# Nanobody mutations against the thiosulfate sulfurtransferase GlpE

Target, GlpE from Gammaproteobacteria: METFTEITPEQAFELVENEGGTLCDIRDARRYAYSHAQEAFHLTNESYGHLLDEVDYDEPLIIMCYHGVSSRNTAQFLVEQGFEQVYSVKGGFDGWVHAGLPIETAY

Starting nanobody (numbered sequentially, like the target): QVQLQESGGGLVQAGGSLRLSCAASGSNISKYLFDWDRQAPGKQRELVATIFIGGSTMYADSVKGRFTISRDNAKNTVYLQMNSLKPEDTAVYYCNAISDDIEEEDKEYWGQGTQVTVSS

The predicted pose of the binder on its target:
């Protein structure tokens, strides 16, 4: 059984910038709108169908939550749907901010 | 499980300062990301300040340079220092926490809120 890989925020950034990776933020809408990682796609039950339309199963798919806890469950679900390169970001958005990586803010 | 209690709100003249406290019990604040949110009459609740577990802070543009979020792990308390207050800052202010604990699965904890009223 295939499983996801845990990676650092820096490794996630590299995948997005250099390997065609899609960064998915699974946090609540309010916090996503307030601030999120640059170019992060807000992955919800409602947007999942759009994700399936846009991302090929062999492209890297990187899942980010608040602290790197719930993203592991979502990452494993996506592996079970047939995605071949699924990652969970250690430390979540908290870790992303701590690493000084690019963000977008609404405020 | 953490319980949050805000205090320090009140009535203040424009240009004045207040310091809000969010006292935590039941768990150590070092395990949590904290926000201060506010809700003005007739408006949606908005995040105004965040302190991350790693210690980085973030502010809404409307309060940047005037508000400072901080925490004191020894007192198990998060603070919001609010300077140069404006009538637009009038709202109920809420403390909110999200745990890094796997068993809590990113559960949010909220305080009851404290009223801040800034008179012109």
């Amino acid at each position: 059984m295939e499983t996801f890989t845990e990676i650092t925020p820096e490794q996630a950034f590299e995948l997005v910038e250099n390997e065609g990776g899609t960064l998915c933020d699974i946090r609540d809408a309010r916090r996503y709108a307030y601030s999120h990682a640059q170019e992060a796609f807000h992955l919800t039950n409602e947007s999942y169908g759009h994700l399936l339309d846009e991302v090929d199963y062999d492209e890297p798919l990187i899942i980010m939550c608040y602290h790197g806890v719930s993203s592991r469950n979502t990452a494993q679900f996506l592996v079970e749907q047939g995605f071949e390169q699924v990652y969970s970001v250690k430390g979540g958005f908290d870790g992303w901010v701590h690493a000084g990586l690019p963000i977008e803010t609404a405020y | 499980q953490v319980q949050l209690q805000e205090s320090g709100g009140g009535l203040v003249q424009a240009g004045g300062s207040l310091r809000l406290s969010c006292a935590a019990s039941g768990s150590n604040i070092s395990k949590y990301l904290f926000d201060w949110d506010r809700q003005a009459p007739g408006k949606q609740r908005e995040l105004v300040a965040t302190i991350f577990i790693g210690g980085s802070t973030m502010y809404a543009d409307s309060v940047k340079g005037r508000f400072t979020i901080s925490r004191d792990n020894a007192k198990n308390t998060v603070y919001l220092q609010m300077n140069s207050l404006k009538p637009e800052d009038t709202a109920v202010y809420y403390c909110n926490a999200i745990s890094d604990d796997i068993e809590e699965e990113d559960k949010e904890y909220w305080g009851q809120g404290t009223q801040v009223t800034v008179s012109s």

Structures and effects are computed rather than measured, with each effect resting on how a prediction model scores the interface.

Step 1. L33I in CDR1 and F52R in CDR2 greatly reduce predicted binding. In the starting nanobody, Leu33 lies against target His67, and Phe52 against target Phe93 and Asp94. The variant cannot be placed with confidence. Replacing an aromatic ring with a charge beside a nonpolar residue is a plausible cause, although the two mutations are not separated.

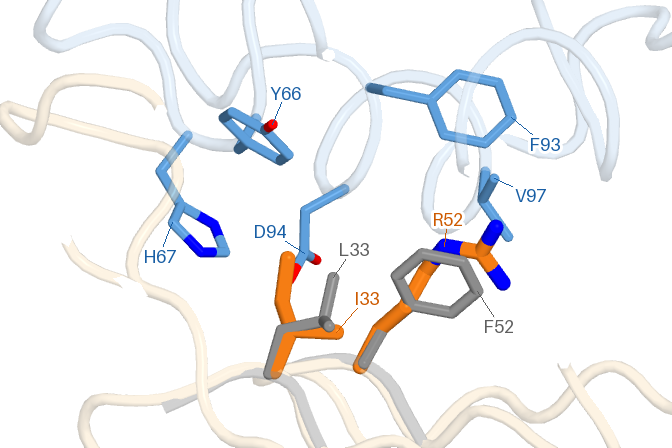
F52R and L33I overlaid on the earlier pose near target Tyr66, His67, Phe93, Asp94 and Val97, with old side chains gray, new ones orange and target residues blue. These views use one predicted model apiece and draw its polar contacts as dashes; the text follows the consensus of the predictions, so the two can differ.

Step 2. With Y59L in CDR2 and D100L in CDR3, the nanobody comes out far behind in the prediction. Tyr59 originally grazes target Tyr34, while Asp100 rests on target His67. No reliable pose emerges for the variant. Leucine may deprive the histidine of a polar neighbor, but either mutation could be responsible.

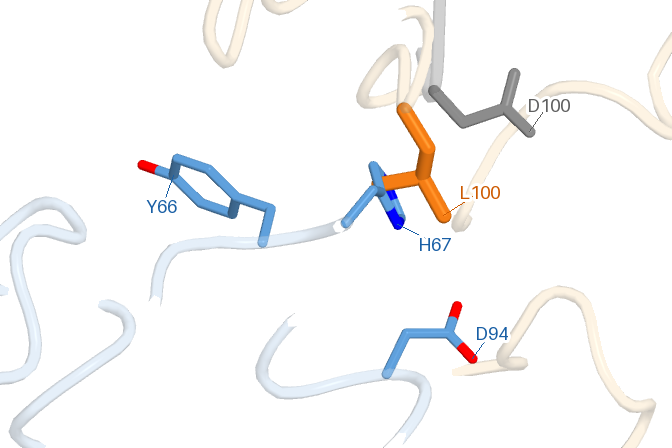
D100L overlaid on the earlier pose near target Tyr66, His67 and Asp94.

Step 3. G54S in CDR2 improves predicted binding. Gly54 hardly reaches target Asp94, whereas serine hydrogen-bonds to it through both backbone and side chain and also touches target His98. A small hydroxyl donor appears well suited to this carboxylate on a target helix. The variant becomes the working design.

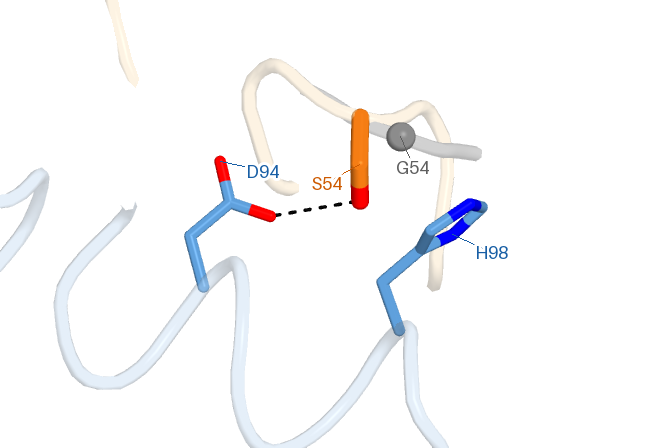
G54S with target Asp94 and His98.

Step 4. The CDR2 pair F52V and Y59W is far inferior by the score. In the working design, Phe52 covers target Phe93, Asp94 and Val97, and Tyr59 forms a backbone hydrogen bond with target Tyr34. The variant's placement is uncertain. Valine may be too short to cover the patch, or tryptophan may disturb the backbone pairing.

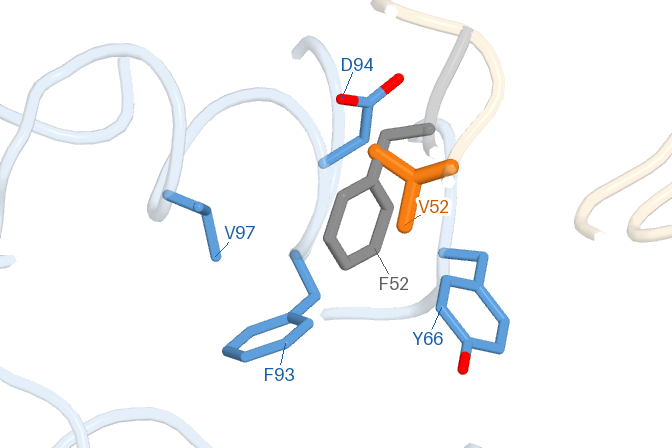
F52V near target Tyr66, Phe93, Asp94 and Val97.

Step 5. Predicted binding is essentially unchanged by L33M and I53V. Leu33 only brushes target Arg31 and His67, while methionine settles against target Tyr66 and His67. Val53 in CDR2 keeps isoleucine's contact with target His67 and its backbone hydrogen bond to target Asp94. Ser54 loses target His98 and Met58 loses its packing on target Tyr34, so gains and losses may cancel. Neither mutation is kept.

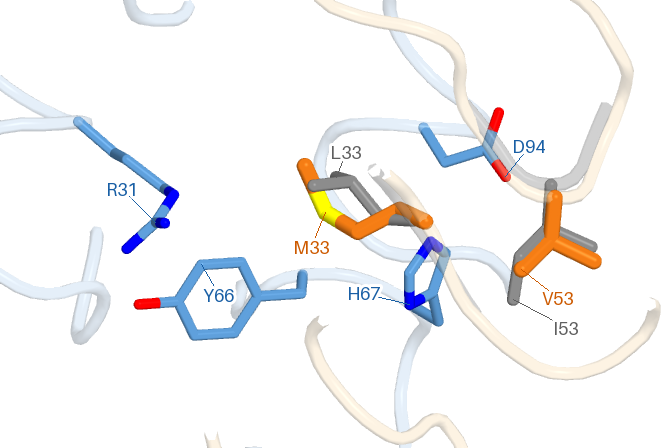
I53V and L33M with target Arg31, Tyr66, His67 and Asp94.

Step 6. S54F puts the nanobody far behind the working design in the prediction. The ring lies against target Asp94, Gly95 and His98, but both the backbone and side-chain hydrogen bonds to Asp94 disappear. This single mutation suggests that a small polar residue is worth more here than added nonpolar surface.

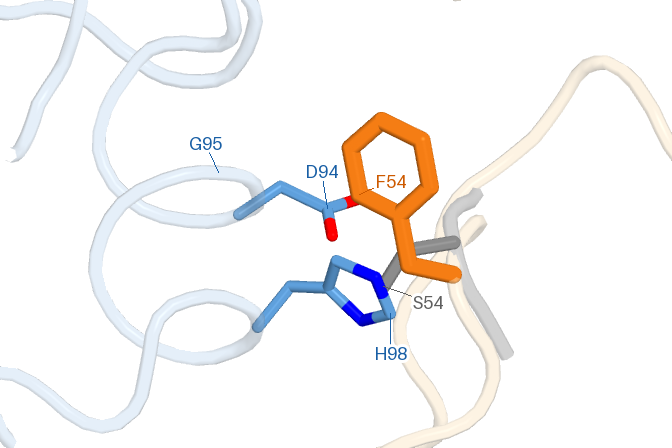
S54F with target Asp94, Gly95 and His98.

Step 7. Combining I53R and M58I in CDR2 gives a design that is superior by the score. Ile58 retains methionine's backbone hydrogen bond to target Tyr34 and its contacts with target Tyr34, Ser35 and Val97, and it adds target Phe93. Arg53 stays against target His67, without the backbone bond to target Asp94 in this model, and Leu33 gains target Tyr66. A branched side chain may fill the nonpolar patch better, but the credit cannot be divided. Both mutations are carried forward.

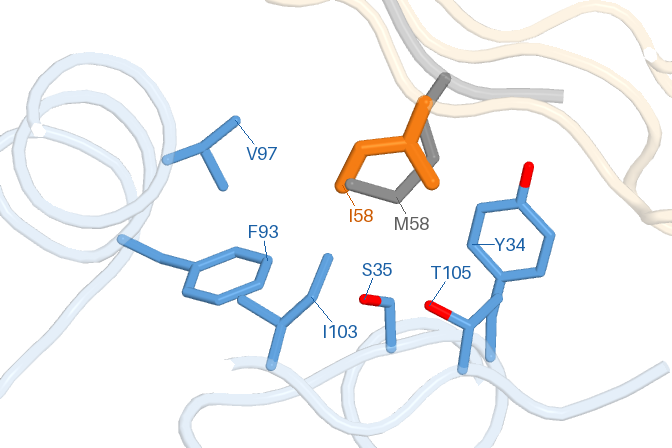
M58I with target Tyr34, Ser35, Phe93, Val97, Ile103 and Thr105.

Step 8. D101E and E108I in CDR3 leave predicted binding about level. Either acid at 101 just skims target Val69. Ile108 gives up salt bridges to target Arg30 and Arg31, but also removes a negative charge near target Asp28, which may offset the loss. In the framework, Leu47 gains contact with both arginines as Trp110 leaves target Arg30. The working design stays as it is.

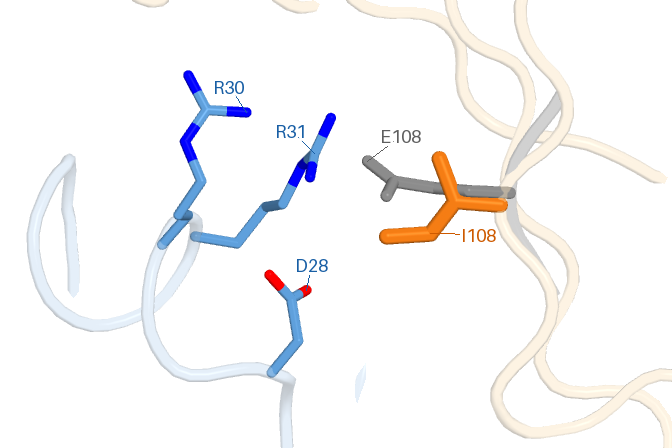
E108I with target Asp28, Arg30 and Arg31.

Step 9. Predicted binding falls sharply with N96L and D100I in CDR3. Asn96 hydrogen-bonds to target Arg31, while Asp100 contacts target Tyr66, His67 and Val69 and bonds to the His67 backbone. The model finds no dependable pose for the variant. Neither aliphatic side chain can form hydrogen bonds, which probably matters at one or both sites.

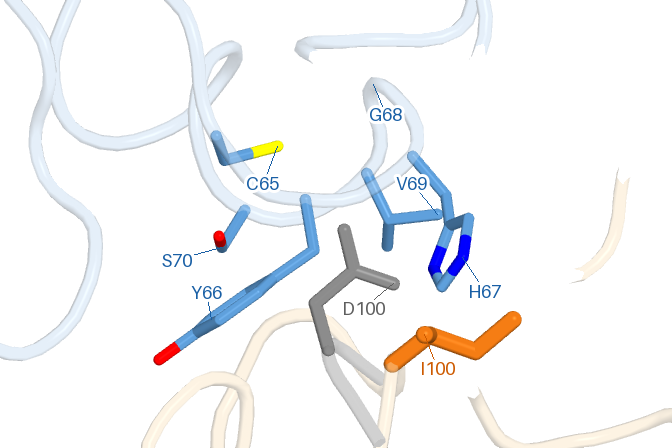
D100I overlaid on the earlier pose beside target Cys65 through Ser70.

Step 10. L33D together with I98V in CDR3 comes out ahead in the prediction. Leu33 lies on target Arg31, Tyr66 and His67; aspartate instead concentrates on His67, adding a hydrogen bond despite the nearby like charge of target Asp94. Val98 preserves isoleucine's contacts with target Arg31 and Tyr66. Asp100 now reaches target Ser70 and bonds to its backbone and side chain. The added polar contacts may explain the gain, though neither mutation is tested alone. Both join the working design.

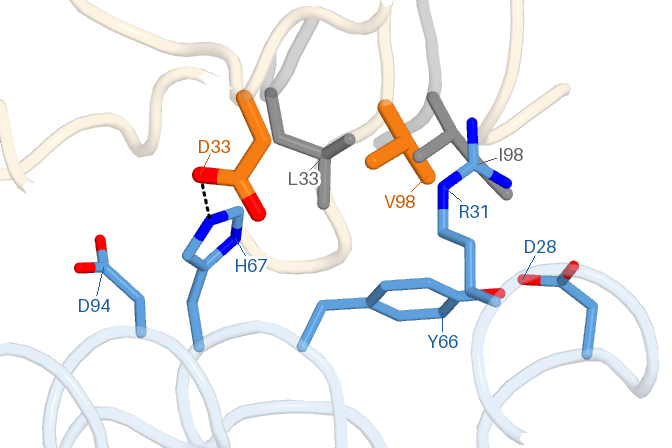
L33D and I98V with target Asp28, Arg31, Tyr66, His67 and Asp94.

Step 11. F52L with I102A in CDR3 reduces predicted binding. Leu52 keeps target Asp94 and Val97 but trades target Phe93 for Tyr66, and Asp100 no longer packs against target Ser70. Neither residue at 102 has a persistent target contact. The lost aromatic pairing is the likelier cause, although an indirect effect on CDR3 is possible.

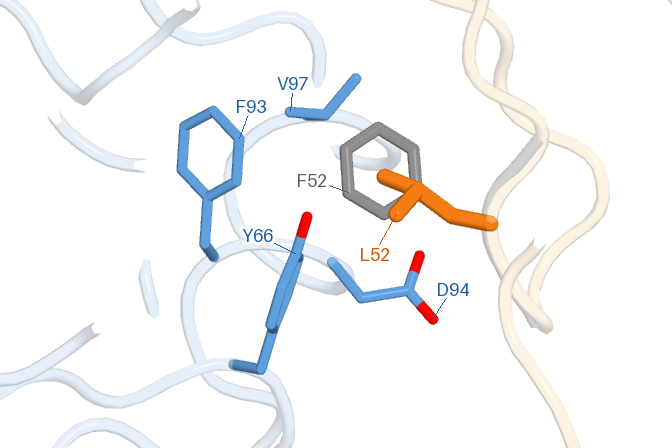
F52L with target Tyr66, Phe93, Asp94 and Val97.

Step 12. The variant carrying I58A and D100Q is much inferior by the score. Ala58 keeps the backbone bond to target Tyr34 but loses isoleucine's packing on target Tyr34, Phe93, Val97 and Ile103. Asp100 nestles into the target's Cys65–Ser70 segment, bonding to His67 and Ser70, whereas the longer, neutral glutamine only grazes His67. Val48 gains a backbone bond to target Tyr34, but nanobody residues 33, 53 and 54 each lose a contact. Damage at either mutated site could explain the drop.

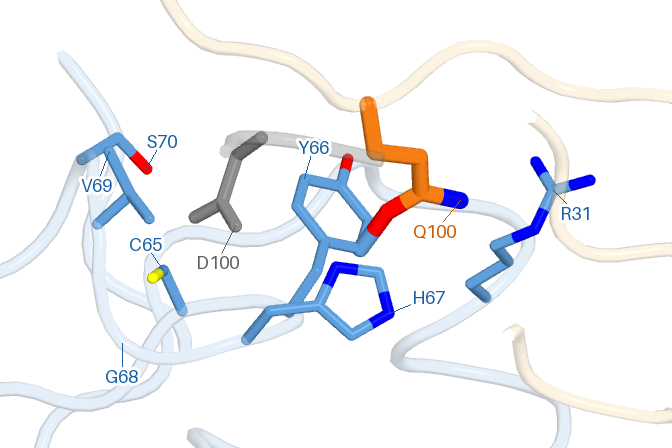
D100Q with target Arg31 and Cys65 through Ser70.

Step 13. D33K and F52M bring a large reduction in predicted binding. Lys33 abandons the hydrogen bond to target His67 for a contact with target Tyr66, and places a positive charge near target Arg31. Met52, like leucine, exchanges target Phe93 for Tyr66. Ile58, Ala60 and Val98 of the nanobody also lose contacts. Charge repulsion and the missing ring may both contribute.

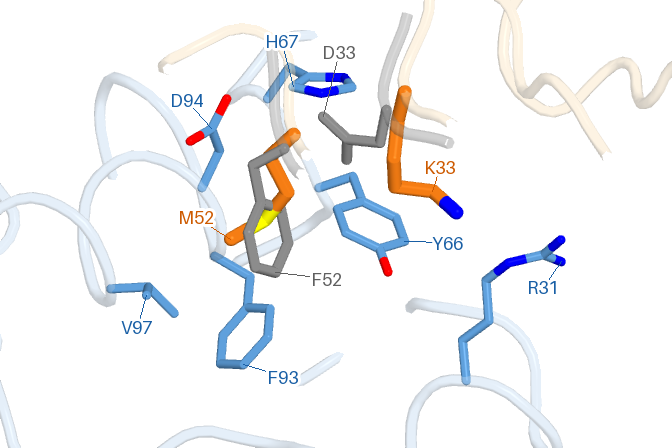
F52M and D33K with target Arg31, Tyr66, His67, Phe93, Asp94 and Val97.

Step 14. The single CDR3 mutation D106Y comes out behind in the prediction. Asp106 has no lasting target contact, while tyrosine touches target Asp28 and Tyr66 and hydrogen-bonds to target Arg31. However, Asp100 loses its bonds to target Ser70, and Arg53 swaps a backbone bond to target Asp94, present again in the working design, for a bond to target His67. The new contacts seem to come at the expense of better ones.

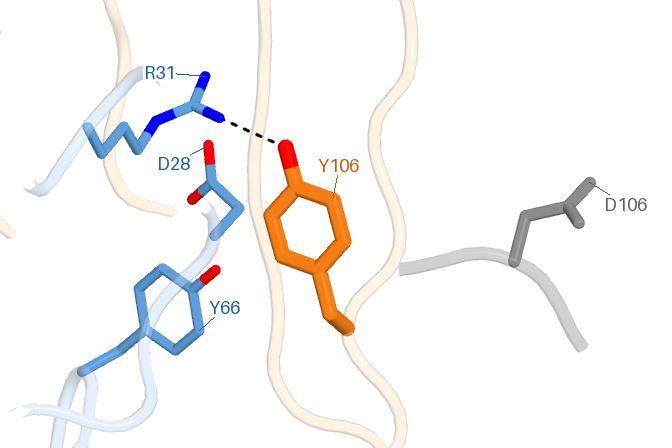
D106Y near target Asp28, Arg31 and Tyr66, with the earlier nanobody overlaid on the new pose.

Step 15. Predicted binding is strongly reduced by D35F in CDR1. Asp35 forms salt bridges with target Arg30 and Arg31, whereas phenylalanine merely leans on Arg31. Arg53 switches partners as in step 14, Ser54 leaves target His98, and Asp100 leaves target Val69. The arginine pair evidently favors a compensating charge at this position.

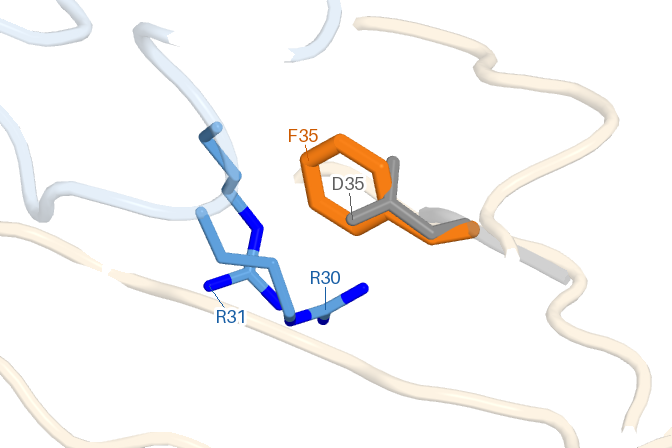
D35F with target Arg30 and Arg31.

Step 16. K107L in CDR3 leaves predicted binding much the same. Lys107 makes only glancing contact with target Ser70, and leucine has no consistent partner. Asp35 loses its bridge to target Arg30, and Asp100 loses target Val69 and its bond to the Ser70 backbone. The contacts do not explain why these losses cost so little. The mutation is not retained.

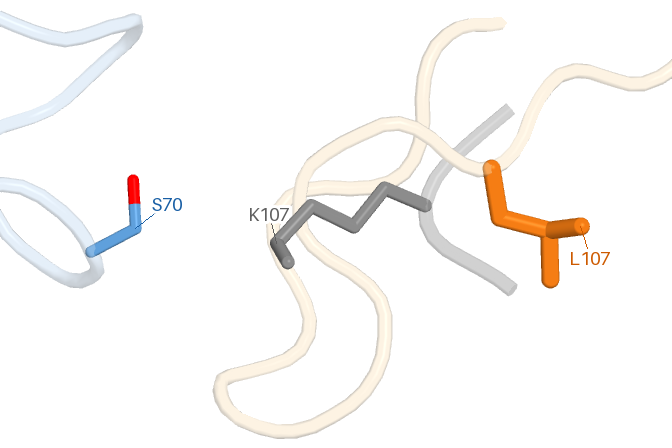
K107L near target Ser70.

The best design is that of step 10, carrying L33D, I53R, G54S, M58I and I98V. Its interface is predicted with confidence, and it is far superior to the start by the score.

Final nanobody: QVQLQESGGGLVQAGGSLRLSCAASGSNISKYDFDWDRQAPGKQRELVATIFRSGSTIYADSVKGRFTISRDNAKNTVYLQMNSLKPEDTAVYYCNAVSDDIEEEDKEYWGQGTQVTVSS

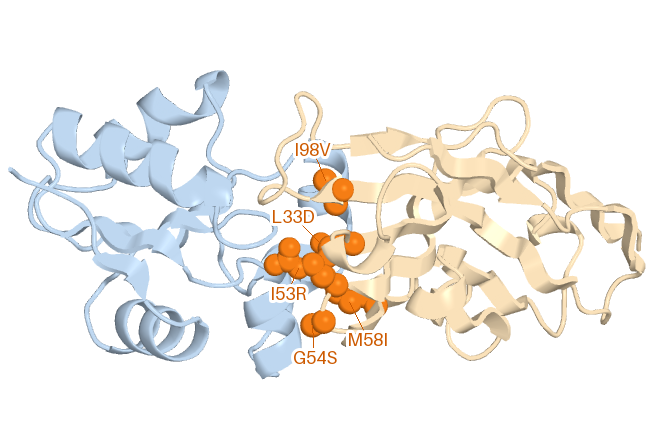
The final complex, with the target pale blue, the nanobody pale orange and side chains that differ from the start as orange spheres.

Against GlpE, the predictions favor acidic residues facing target Arg30 and Arg31. Nanobody Asp35 has the clearest support; Asp37, Asn96 and Glu108 also engage these arginines, although Glu108 appears replaceable. At the target's Cys65–Ser70 segment, they favor short polar side chains, with Asp100 bonding to His67 and Ser70, and Asp33 to His67. The nonpolar surface around target Tyr34, Phe93 and Val97 suits an aromatic Phe52 and an aliphatic Ile58, while target Asp94 suits a small donor such as Ser54.

The predictions disfavor phenylalanine at nanobody positions 35 and 54 and tyrosine at 106. They also argue against replacing Phe52 or Asp100, or putting a positive charge at 33, though that evidence comes only from paired mutations. Overall, they favor keeping the polar network intact over adding bulk for extra contact.